The target is a zinc finger SWIM domain-containing protein from Halobacteriales.

Target sequence: MSTTTSYDDALATRPFKHAIDRRDRRALSERLVVLEHGPDVYRVYSEDGTEYLVDIRTPSCTCPDFMYRDADCKHIRRARIEAGEHDLDSLAATVDGTIEKLDDHIANLAAQRAELVRLQRDIDRFGDDA

Starting antibody Fv, with VH and VL each numbered sequentially: VH: QVQLVQSGAEVKKPGASVKVSCKASGYTFTDHFIHWVRQAPGQGLEWMGYIDADDGYTKYAQNFQDRVTMTRDTSISTAYMELSRLRSDDTAVYYCARLGGAGLRGLFLGYWGQGTTVTVSS VL: DIVMSQSPSSLSASVGDRVTITCKSSQSIRIESFGLDYLAWYQQKPGKSPKLLIYWADSLASGVPDRFSGSGSGTDFTLTISSLQPEDFATYYCQQHGKYSTFGQGTKLEIK

Modelled complex:
């Protein structure tokens, strides 16, 4: 477990959501249903039942995120995960590393809190004598 | 039901800026893109760009790239298009539009604002 | 940018006529994996906002009369009105959706 001695290091966890692409997070966490439609072509349903067509080869998707933003959308990523063609090991390593950073910051903050609680007890000792 | 209500007509001088608003209702604002399309008098439709209401990501048509700014305020479900360094040929009706429906239908402009007339004259 | 060319620029027709409007793209707008063409048709009446008629080249939008139909694929597309009605006199636009969107220049349909 690493220790941090600077305020900037303690704030390093603020961008943790950027360590995992938001589309990967959504692809893993959302209730998407993936059904085969043809070779490398899938029907992907969102939680509200909205249907999208996905080709994992090109790739392509009929959703606005793919069509407008030039990035692999959550539907493509989820279809690849279900087809066994997404790099889940790299994702898992990034998540594990981010958790480790957060655990380090939690430990540091807990140590700081403990120091203040001890100081509070020291101050109270003088208040009791008064 | 989906509605897009735009701000009122504007009269501007060359070199000024204009900011047109588009207030959305009847749906979850952050779930959709807002497109901007203009139409000069007697002319066709000209796509200007879009904004993703979720995170503010924008894409602009190349000929507007250096003069247009699209923003949104999610607290009041409102999109904005600002056009700077106005010229007389920017005189047009400016529309906001949203993709219509969901799934396969959801890639085409099915909902339109009423339009905002911007007149640029000296 | 993909250029959308409409033909004719204007035409006059009578109620009951069959009308055909064409739209050509400068490059293919077909999504081969899905067998879909990324093309829409809009109707615009004077002083009004455009109204979506056809999406994916040949699919009717909700509430659009079945006298309207779309056809074509790749680069060549057609909007047909099988029996013209008084309310159909308007300007019609095709639109492609790619990385950037573009409209055709419009076809004005006037009553004879």
């Amino acid at each position: 477990m690493s220790t941090t001695t600077s305020y900037d290091d303690a704030l390093a966890t603020r961008p943790f959501k950027h360590a995992i692409d938001r589309r990967d997070r959504r692809a893993l966490s959302e209730r998407l249903v993936v059904l085969e439609h043809g070779p490398d072509v899938y029907r992907v349903y969102s939680e509200d039942g909205t249907e999208y067509l996905v080709d994992i080869r090109t790739p392509s998707c009929t959703c606005p995120d793919f069509m407008y933003r030039d990035a692999d959308c959550k539907h493509i990523r989820r279809a690849r995960i279900e087809a066994g063609e997404h790099d889940l090991d790299s994702l898992a390593a990034t998540v594990d590393g981010t958790i480790e950073k957060l655990d380090d910051h939690i430990a540091n903050l807990a140590a700081q809190r403990a120091e203040l609680v001890r100081l509070q007890r020291d101050i109270d000792r003088f208040g009791d004598d008064a | 039901q989906v509605q897009l209500v735009q701000s009122g007509a504007e009269v501007k001088k060359p070199g000024a800026s204009v900011k047109v608003s588009c207030k959305a209702s009847g749906y979850t604002f952050t779930d959709h893109f807002i497109h901007w399309v203009r139409q000069a008098p007697g002319q066709g439709l000209e796509w200007m760009g879009y904004i993703d209401a979720d995170d503010g990501y924008t894409k602009y048509a190349q000929n507007f790239q250096d003069r247009v700014t699209m923003t949104r305020d999610t607290s009041i479900s409102t999109a904005y298009m600002e056009l700077s360094r106005l010229r007389s040929d920017d005189t047009a009706v400016y529309y906001c539009a949203r993709l219509g429906g969901a799934g396969l239908r959801g890639l085409f402009l099915g909902y339109w604002g009423q339009g905002t007339t911007v007149t640029v004259s000296s | 940018d993909i250029v959308m060319s409409q033909s004719p620029s204007s035409l006059s027709a009578s109620v009951g006529d069959r009308v055909t409007i064409t739209c050509k793209s400068s490059q293919s707008i077909r999504i081969e994996s899905f067998g879909l063409d990324y093309l829409a048709w809009y109707q615009q009446k004077p002083g009004k906002s455009p109204k979506l008629l056809i999406y994916w080249a040949d699919s009717l939008a909700s509430g659009v009369p079945d006298r309207f139909s779309g056809s074509g694929s790749g680069t060549d597309f057609t909007l047909t009105i099988s029996s013209l009605q008084p309310e159909d006199f308007a300007t019609y636009y095709c639109q492609q959706h790619g990385k950037y969107s573009t409209f055709g220049q419009g076809t004005k349909l006037e009553i004879k």

All structures, and every gain, loss or lack of change described here, are computed rather than measured.

## Design 1

VH Tyr57Ile + VH Ala102Leu + VL Ile31Thr + VL Gly98Met is expected to be a much weaker binder than the starting design, which remains the current lead. Originally, VH Tyr57 rests against target Arg69, VH Ala102 meets target Thr50, and both VL residues graze target Met67. The variant cannot be placed reliably, so no single substitution can be blamed.

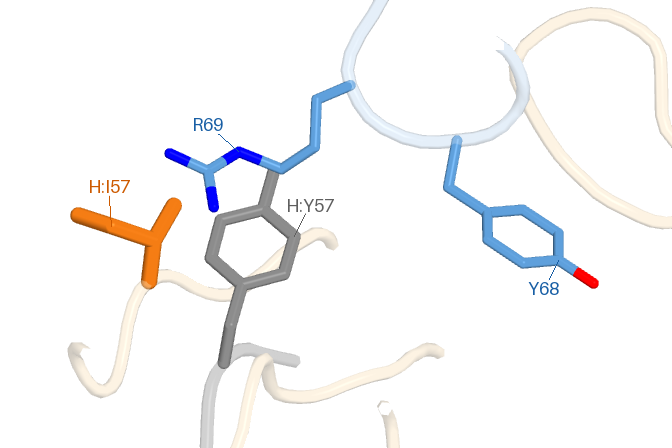
VH Tyr57Ile beside target Tyr68 and Arg69, with the old side chain gray, the new one orange and target residues blue. Each close-up shows one of several predicted models, with close polar atoms joined by dashes; a bond that most other predictions lack is treated as absent in the text.

## Design 2

VH Ala102Gly leaves predicted affinity about the same and is not kept. Removing the methyl group reduces packing against target Thr50 to a marginal contact, suggesting that this CDR-H3 side chain contributes little.

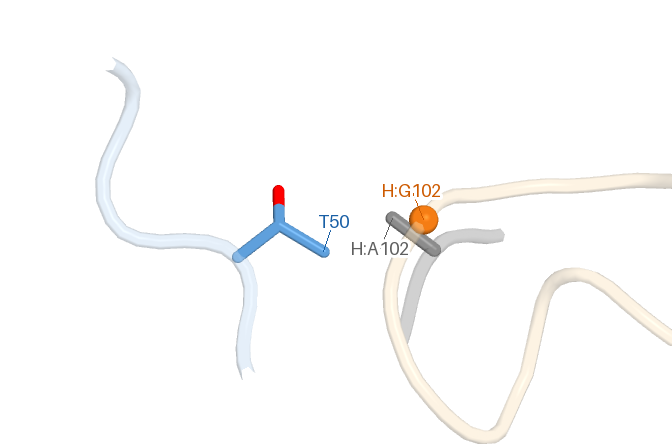
VH Ala102Gly next to target Thr50.

## Design 3

With VH Asp55Gly + VH Tyr57Glu + VH Gly106Asn + VL Leu36Ile, predicted affinity falls sharply. In the current lead, VH Asp55 forms a salt bridge with target Arg69 while VH Tyr57 lies against it; the other two residues only brush the target. Removing both a charged and an aromatic partner of that arginine may be costly, although the variant's binding mode is uncertain.

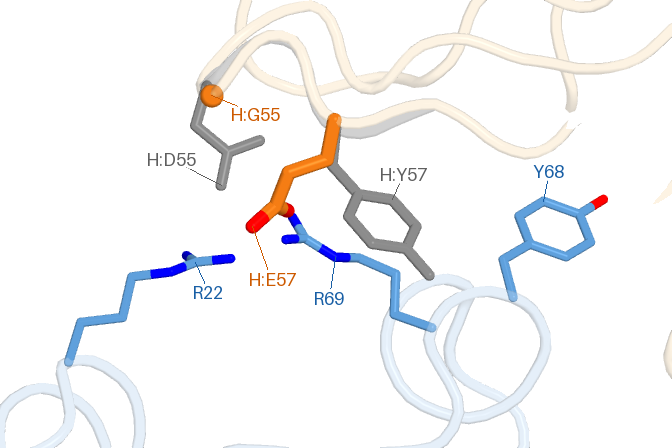
VH Tyr57Glu + VH Asp55Gly laid onto the earlier pose, with target Arg22, Tyr68 and Arg69.

## Design 4

Predicted affinity falls with VH Asp55Glu + VH Leu107Ile. Both substitutions are conservative: one lengthens the acid paired with target Arg69, and the other moves the branch of a side chain touching target Thr62, Pro64 and Met67. Shape may matter at either site, but there is no dependable model of the new contacts.

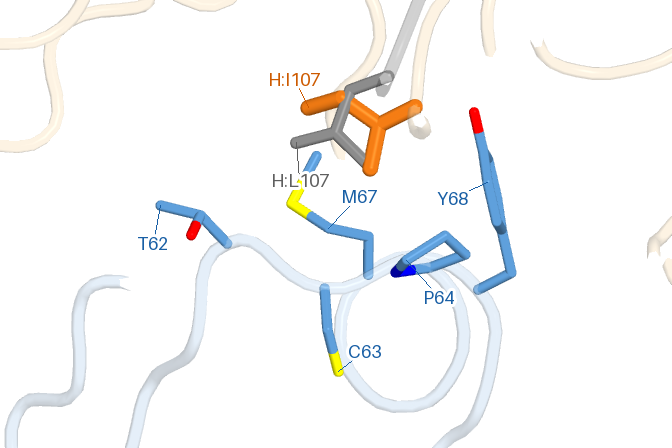
VH Leu107Ile among target Thr62, Pro64, Met67 and Tyr68.

## Design 5

VH Asp52Ser is expected to bind about as well as the current lead and is not adopted. A hydrogen bond to target Arg69 replaces the salt bridge. A small polar residue appears sufficient here, perhaps because VH Asp55 still supplies negative charge nearby.

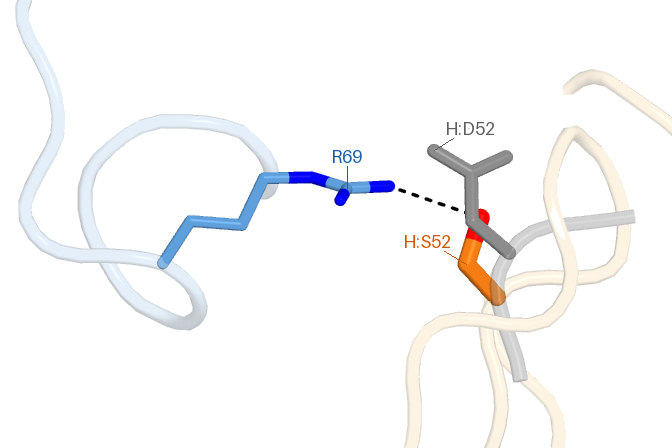
VH Asp52Ser beside target Arg69.

## Design 6

VL Ser33Gln is expected to be a stronger binder and becomes the current lead. The CDR-L1 serine hydrogen-bonds to target Asp55, whereas the longer glutamine only skims target Ser60. VL Ile31 gains packing against target Met67, but some VH contacts disappear, so the contacts do not readily explain the gain.

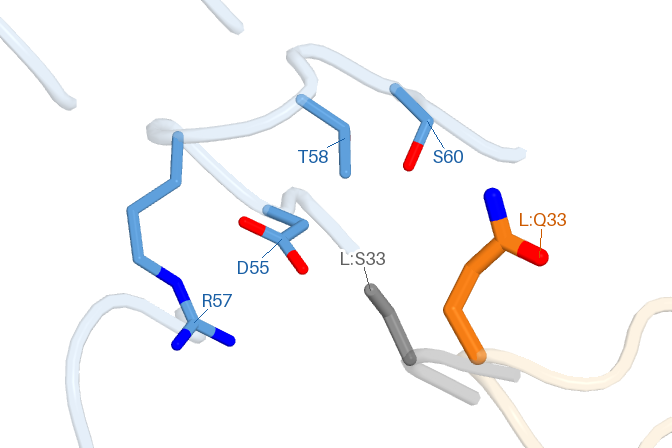
VL Ser33Gln with target Asp55, Arg57, Thr58 and Ser60.

## Design 7

VH Phe33Leu + VH Asp52Gln + VH Tyr57Trp + VL Trp56Leu brings a large fall in predicted affinity. In the current lead, all three VH residues engage target Arg69, with VH Phe33 also covering target Pro64 and Tyr68, while VL Trp56 lies against target Thr62. Reshaping so much around one helix may spoil the fit, but no reliable pose is available to confirm this.

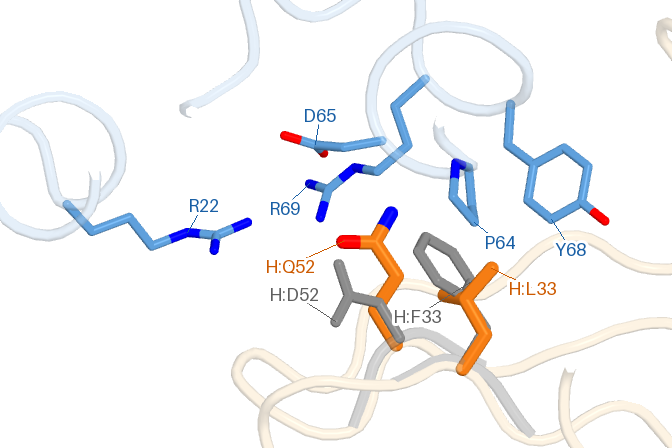
VH Phe33Leu + VH Asp52Gln superimposed on the earlier pose, with target Arg22, Pro64, Asp65, Tyr68 and Arg69.

## Design 8

A much weaker binder is expected from VH Leu104Ile + VL Phe34Ser. VL Phe34 ordinarily spreads its ring across target Leu53 to Asp55 and Ser60 to Thr62, a surface that a small polar serine could hardly cover. VH Leu104 makes lighter contact, so losing the ring is the likelier cause, though neither substitution is isolated and the variant's placement is uncertain.

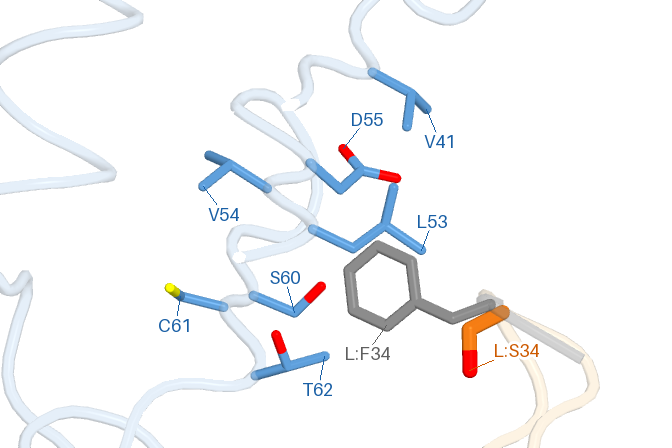
VL Phe34Ser with target Val41, Leu53 to Asp55 and Ser60 to Thr62.

## Design 9

For VH Thr30Lys + VH Phe33Met + VH Asp52Tyr + VH Tyr57Phe, predicted affinity falls steeply. VH Met33 keeps contact with target Tyr68 but not Pro64 or Arg69. VH Tyr52 trades the salt bridge to target Arg69 for packing and a hydrogen bond to the target Pro64 backbone. VH Phe57 scarcely reaches the arginine, and VH Lys30 finds no stable partner. Together, these changes suggest a looser hold on the helix.

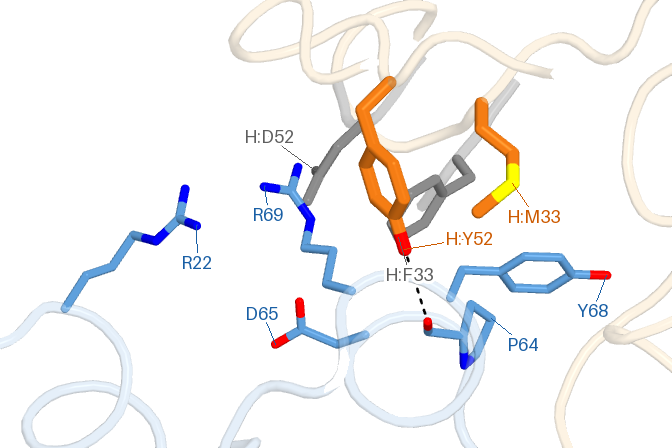
VH Asp52Tyr + VH Phe33Met with target Arg22, Pro64, Asp65, Tyr68 and Arg69.

## Design 10

Predicted affinity rises with VH Arg105Ala, which is carried forward. The arginine only grazes target Glu51, and the alanine makes no lasting contact. Elsewhere, VH Lys59 gains a hydrogen bond to the backbone of target Tyr68. Trimming a long, flexible side chain may help CDR-H3 settle, but no direct contact accounts for the benefit.

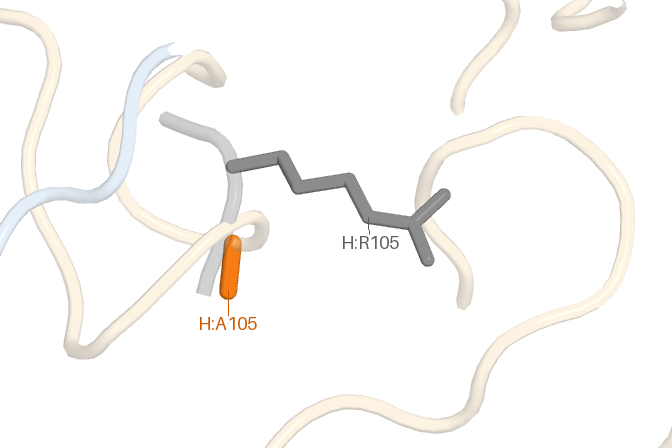
VH Arg105Ala, with the old binder laid onto the new pose and no target residue close enough to draw.

## Design 11

VH Gly103His has little effect on predicted affinity, and the current lead stands. The backbone hydrogen bond to target Glu51 survives, while that to target Gly49 is lost. This position works through its main chain, which may explain why a bulkier residue is tolerated without benefit.

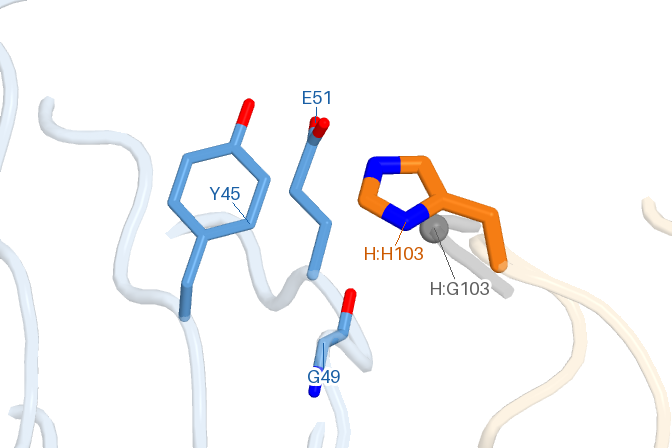
VH Gly103His near target Tyr45, Gly49 and Glu51.

## Design 12

VH Leu99Asp + VH Leu107Gly is expected to be a comparable binder and is not retained. VH Asp99 touches target Pro64 just as the leucine does. VH Gly107 gives up packing against target Tyr52 and Thr62, but its backbone hydrogen-bonds to target Tyr68, and VH Leu104 takes up contact with target Tyr52. These exchanges plausibly cancel out.

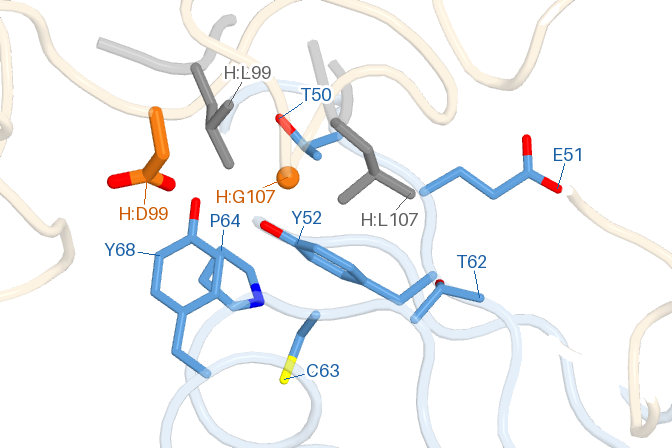
VH Leu107Gly + VH Leu99Asp with target Tyr52, Thr62, Pro64 and Tyr68.

## Design 13

With VH Leu99Pro + VL His97Ala, predicted affinity rises, and both substitutions enter the current lead. VH Pro99 loses the leucine's contact with target Pro64, while VL Ala97 hydrogen-bonds to target Tyr68 through its backbone in place of the histidine side chain. The backbones of VH Gly101 and VH Ala102 gain hydrogen bonds to target Thr50 and Asp48, respectively, and VH Asp31 pairs with target Lys74, although VH His35 releases target Tyr68. Proline may favor a useful CDR-H3 shape, but the two effects cannot be separated.

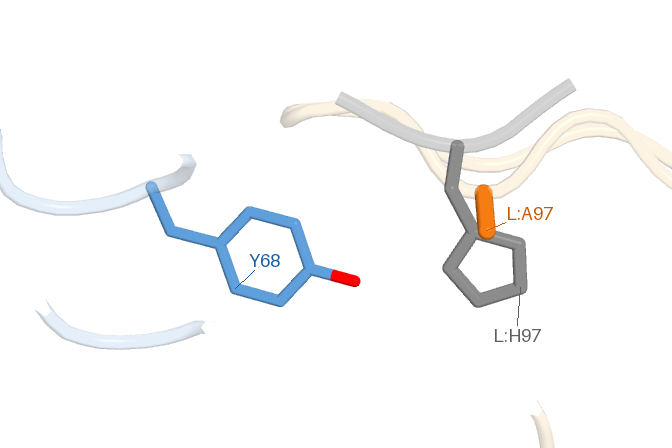
VL His97Ala beside target Tyr68.

## Design 14

VH Gly101Thr + VH Ala102Gly + VL Ile31Leu + VL Asp58Ser is expected to be a stronger binder and takes over as the current lead. VH Thr101 now packs against target Asp48, and the backbone hydrogen bond to target Thr50 passes to VH Gly102. VL Leu31 preserves contact with target Met67, and VL position 58 stays off the interface. VH His35 regains target Tyr68 and VH Asp52 pairs with target Arg22, while other salt bridges are lost. The gain belongs to the set; VH Ala102Gly alone is neutral in the starting background.

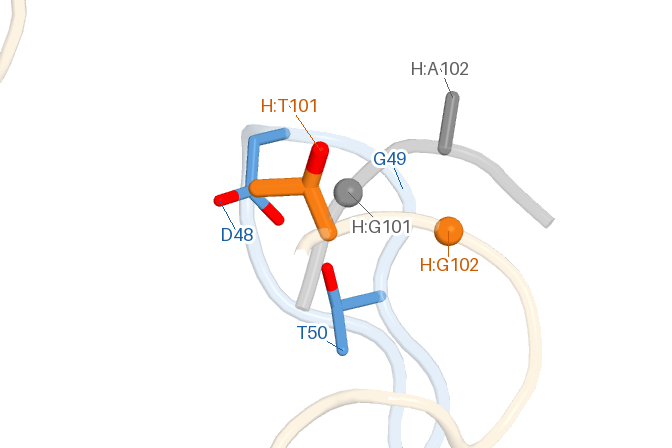
VH Gly101Thr + VH Ala102Gly along target Asp48, Gly49 and Thr50.

## Design 15

A weaker binder is expected from VH Phe33Arg + VH Tyr50Phe. VH Arg33 still contacts target Pro64 and Tyr68 and adds a salt bridge to target Asp65, but it puts positive charge beside target Arg69, where the ring otherwise packs. VH Phe50 stays against target Tyr68, whose hydrogen bond to VH His35 is lost. Repulsion and lost contacts may outweigh the new salt bridge.

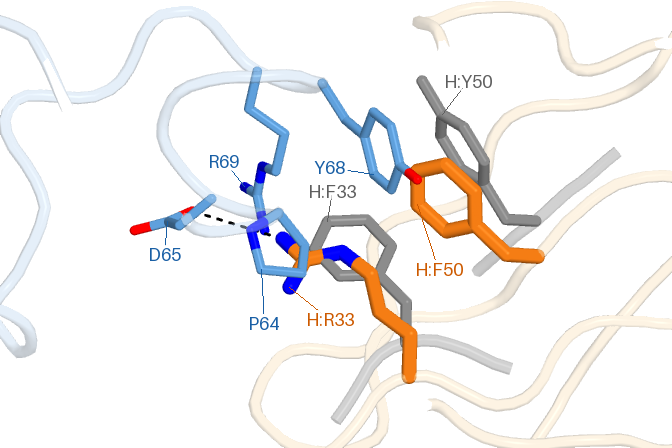
VH Phe33Arg + VH Tyr50Phe with target Pro64, Asp65, Tyr68 and Arg69.

## Design 16

Predicted affinity holds steady with VH His35Met, which is not kept. Methionine preserves packing against target Tyr68 without the histidine's hydrogen bond. That bond appears dispensable, possibly because VH Tyr50 gains one to the backbone of the same target residue.

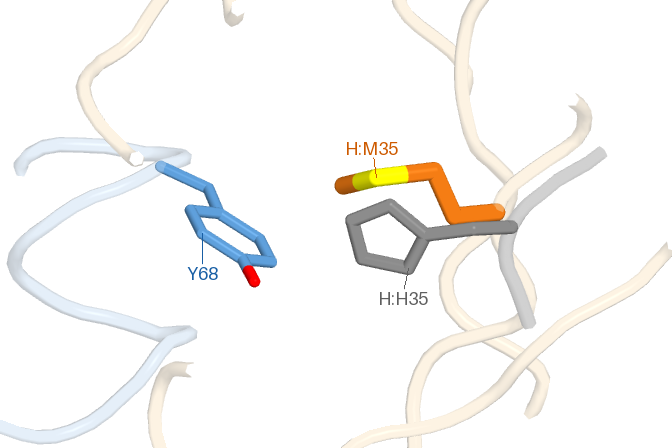
VH His35Met next to target Tyr68.

## Design 17

VL Leu31Ile + VL Leu36Val leaves predicted affinity essentially unchanged, so the current lead stays. Either isomer at VL position 31 rests against target Met67, as suits a hydrophobic partner. Shortening VL Leu36 removes only glancing contacts with target Leu53 and Thr62.

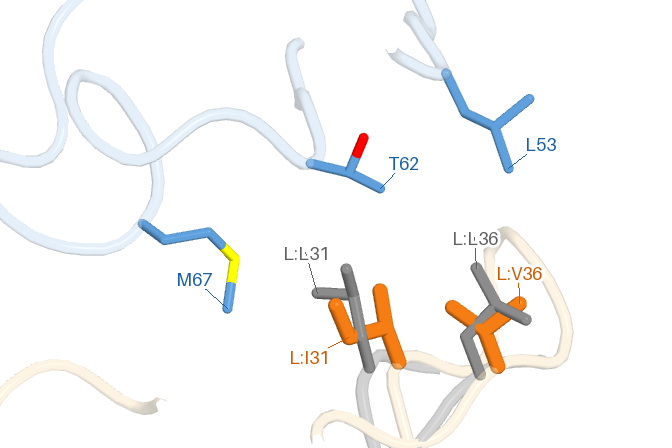
VL Leu31Ile + VL Leu36Val with target Leu53, Thr62 and Met67.

## Final design and target preferences

Design 14 is the best overall and is expected to be a much stronger binder than the start. It carries VH Leu99Pro + VH Gly101Thr + VH Ala102Gly + VH Arg105Ala + VL Ile31Leu + VL Ser33Gln + VL Asp58Ser + VL His97Ala.

Final sequence: VH: QVQLVQSGAEVKKPGASVKVSCKASGYTFTDHFIHWVRQAPGQGLEWMGYIDADDGYTKYAQNFQDRVTMTRDTSISTAYMELSRLRSDDTAVYYCARPGTGGLAGLFLGYWGQGTTVTVSS VL: DIVMSQSPSSLSASVGDRVTITCKSSQSIRLEQFGLDYLAWYQQKPGKSPKLLIYWASSLASGVPDRFSGSGSGTDFTLTISSLQPEDFATYYCQQAGKYSTFGQGTKLEIK

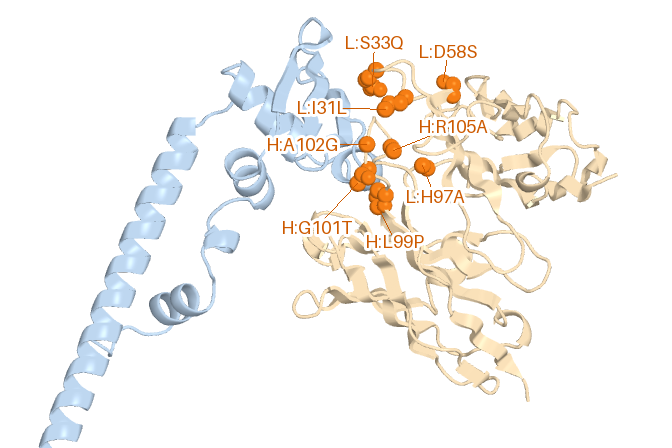
The final complex, with the target pale blue, the binder pale orange and side chains that differ from the start as orange spheres.

The predictions favor keeping aromatic VH Phe33, Tyr50 and Tyr57 around the target helix bearing Pro64, Tyr68 and Arg69, and VL Phe34 across the patch around target Leu53 and Thr62. Acidic VH Asp54 and Asp55 complement the cluster of target Arg22, Arg26 and Arg69, whereas VH position 52 also accepts serine. Leucine or isoleucine at VL position 31 suits target Met67, and histidine or methionine at VH position 35 suits target Tyr68.

Around this core, the predictions favor glutamine at VL position 33, alanine at VH position 105, and substitution sets that leave the CDR-H3 backbone hydrogen-bonded to target Thr50 and Glu51. They disfavor positive charge beside target Arg69 and replacement of VH Phe33, VH Asp55, VH Tyr57 or VL Phe34, although each of these cautions rests on designs with several substitutions.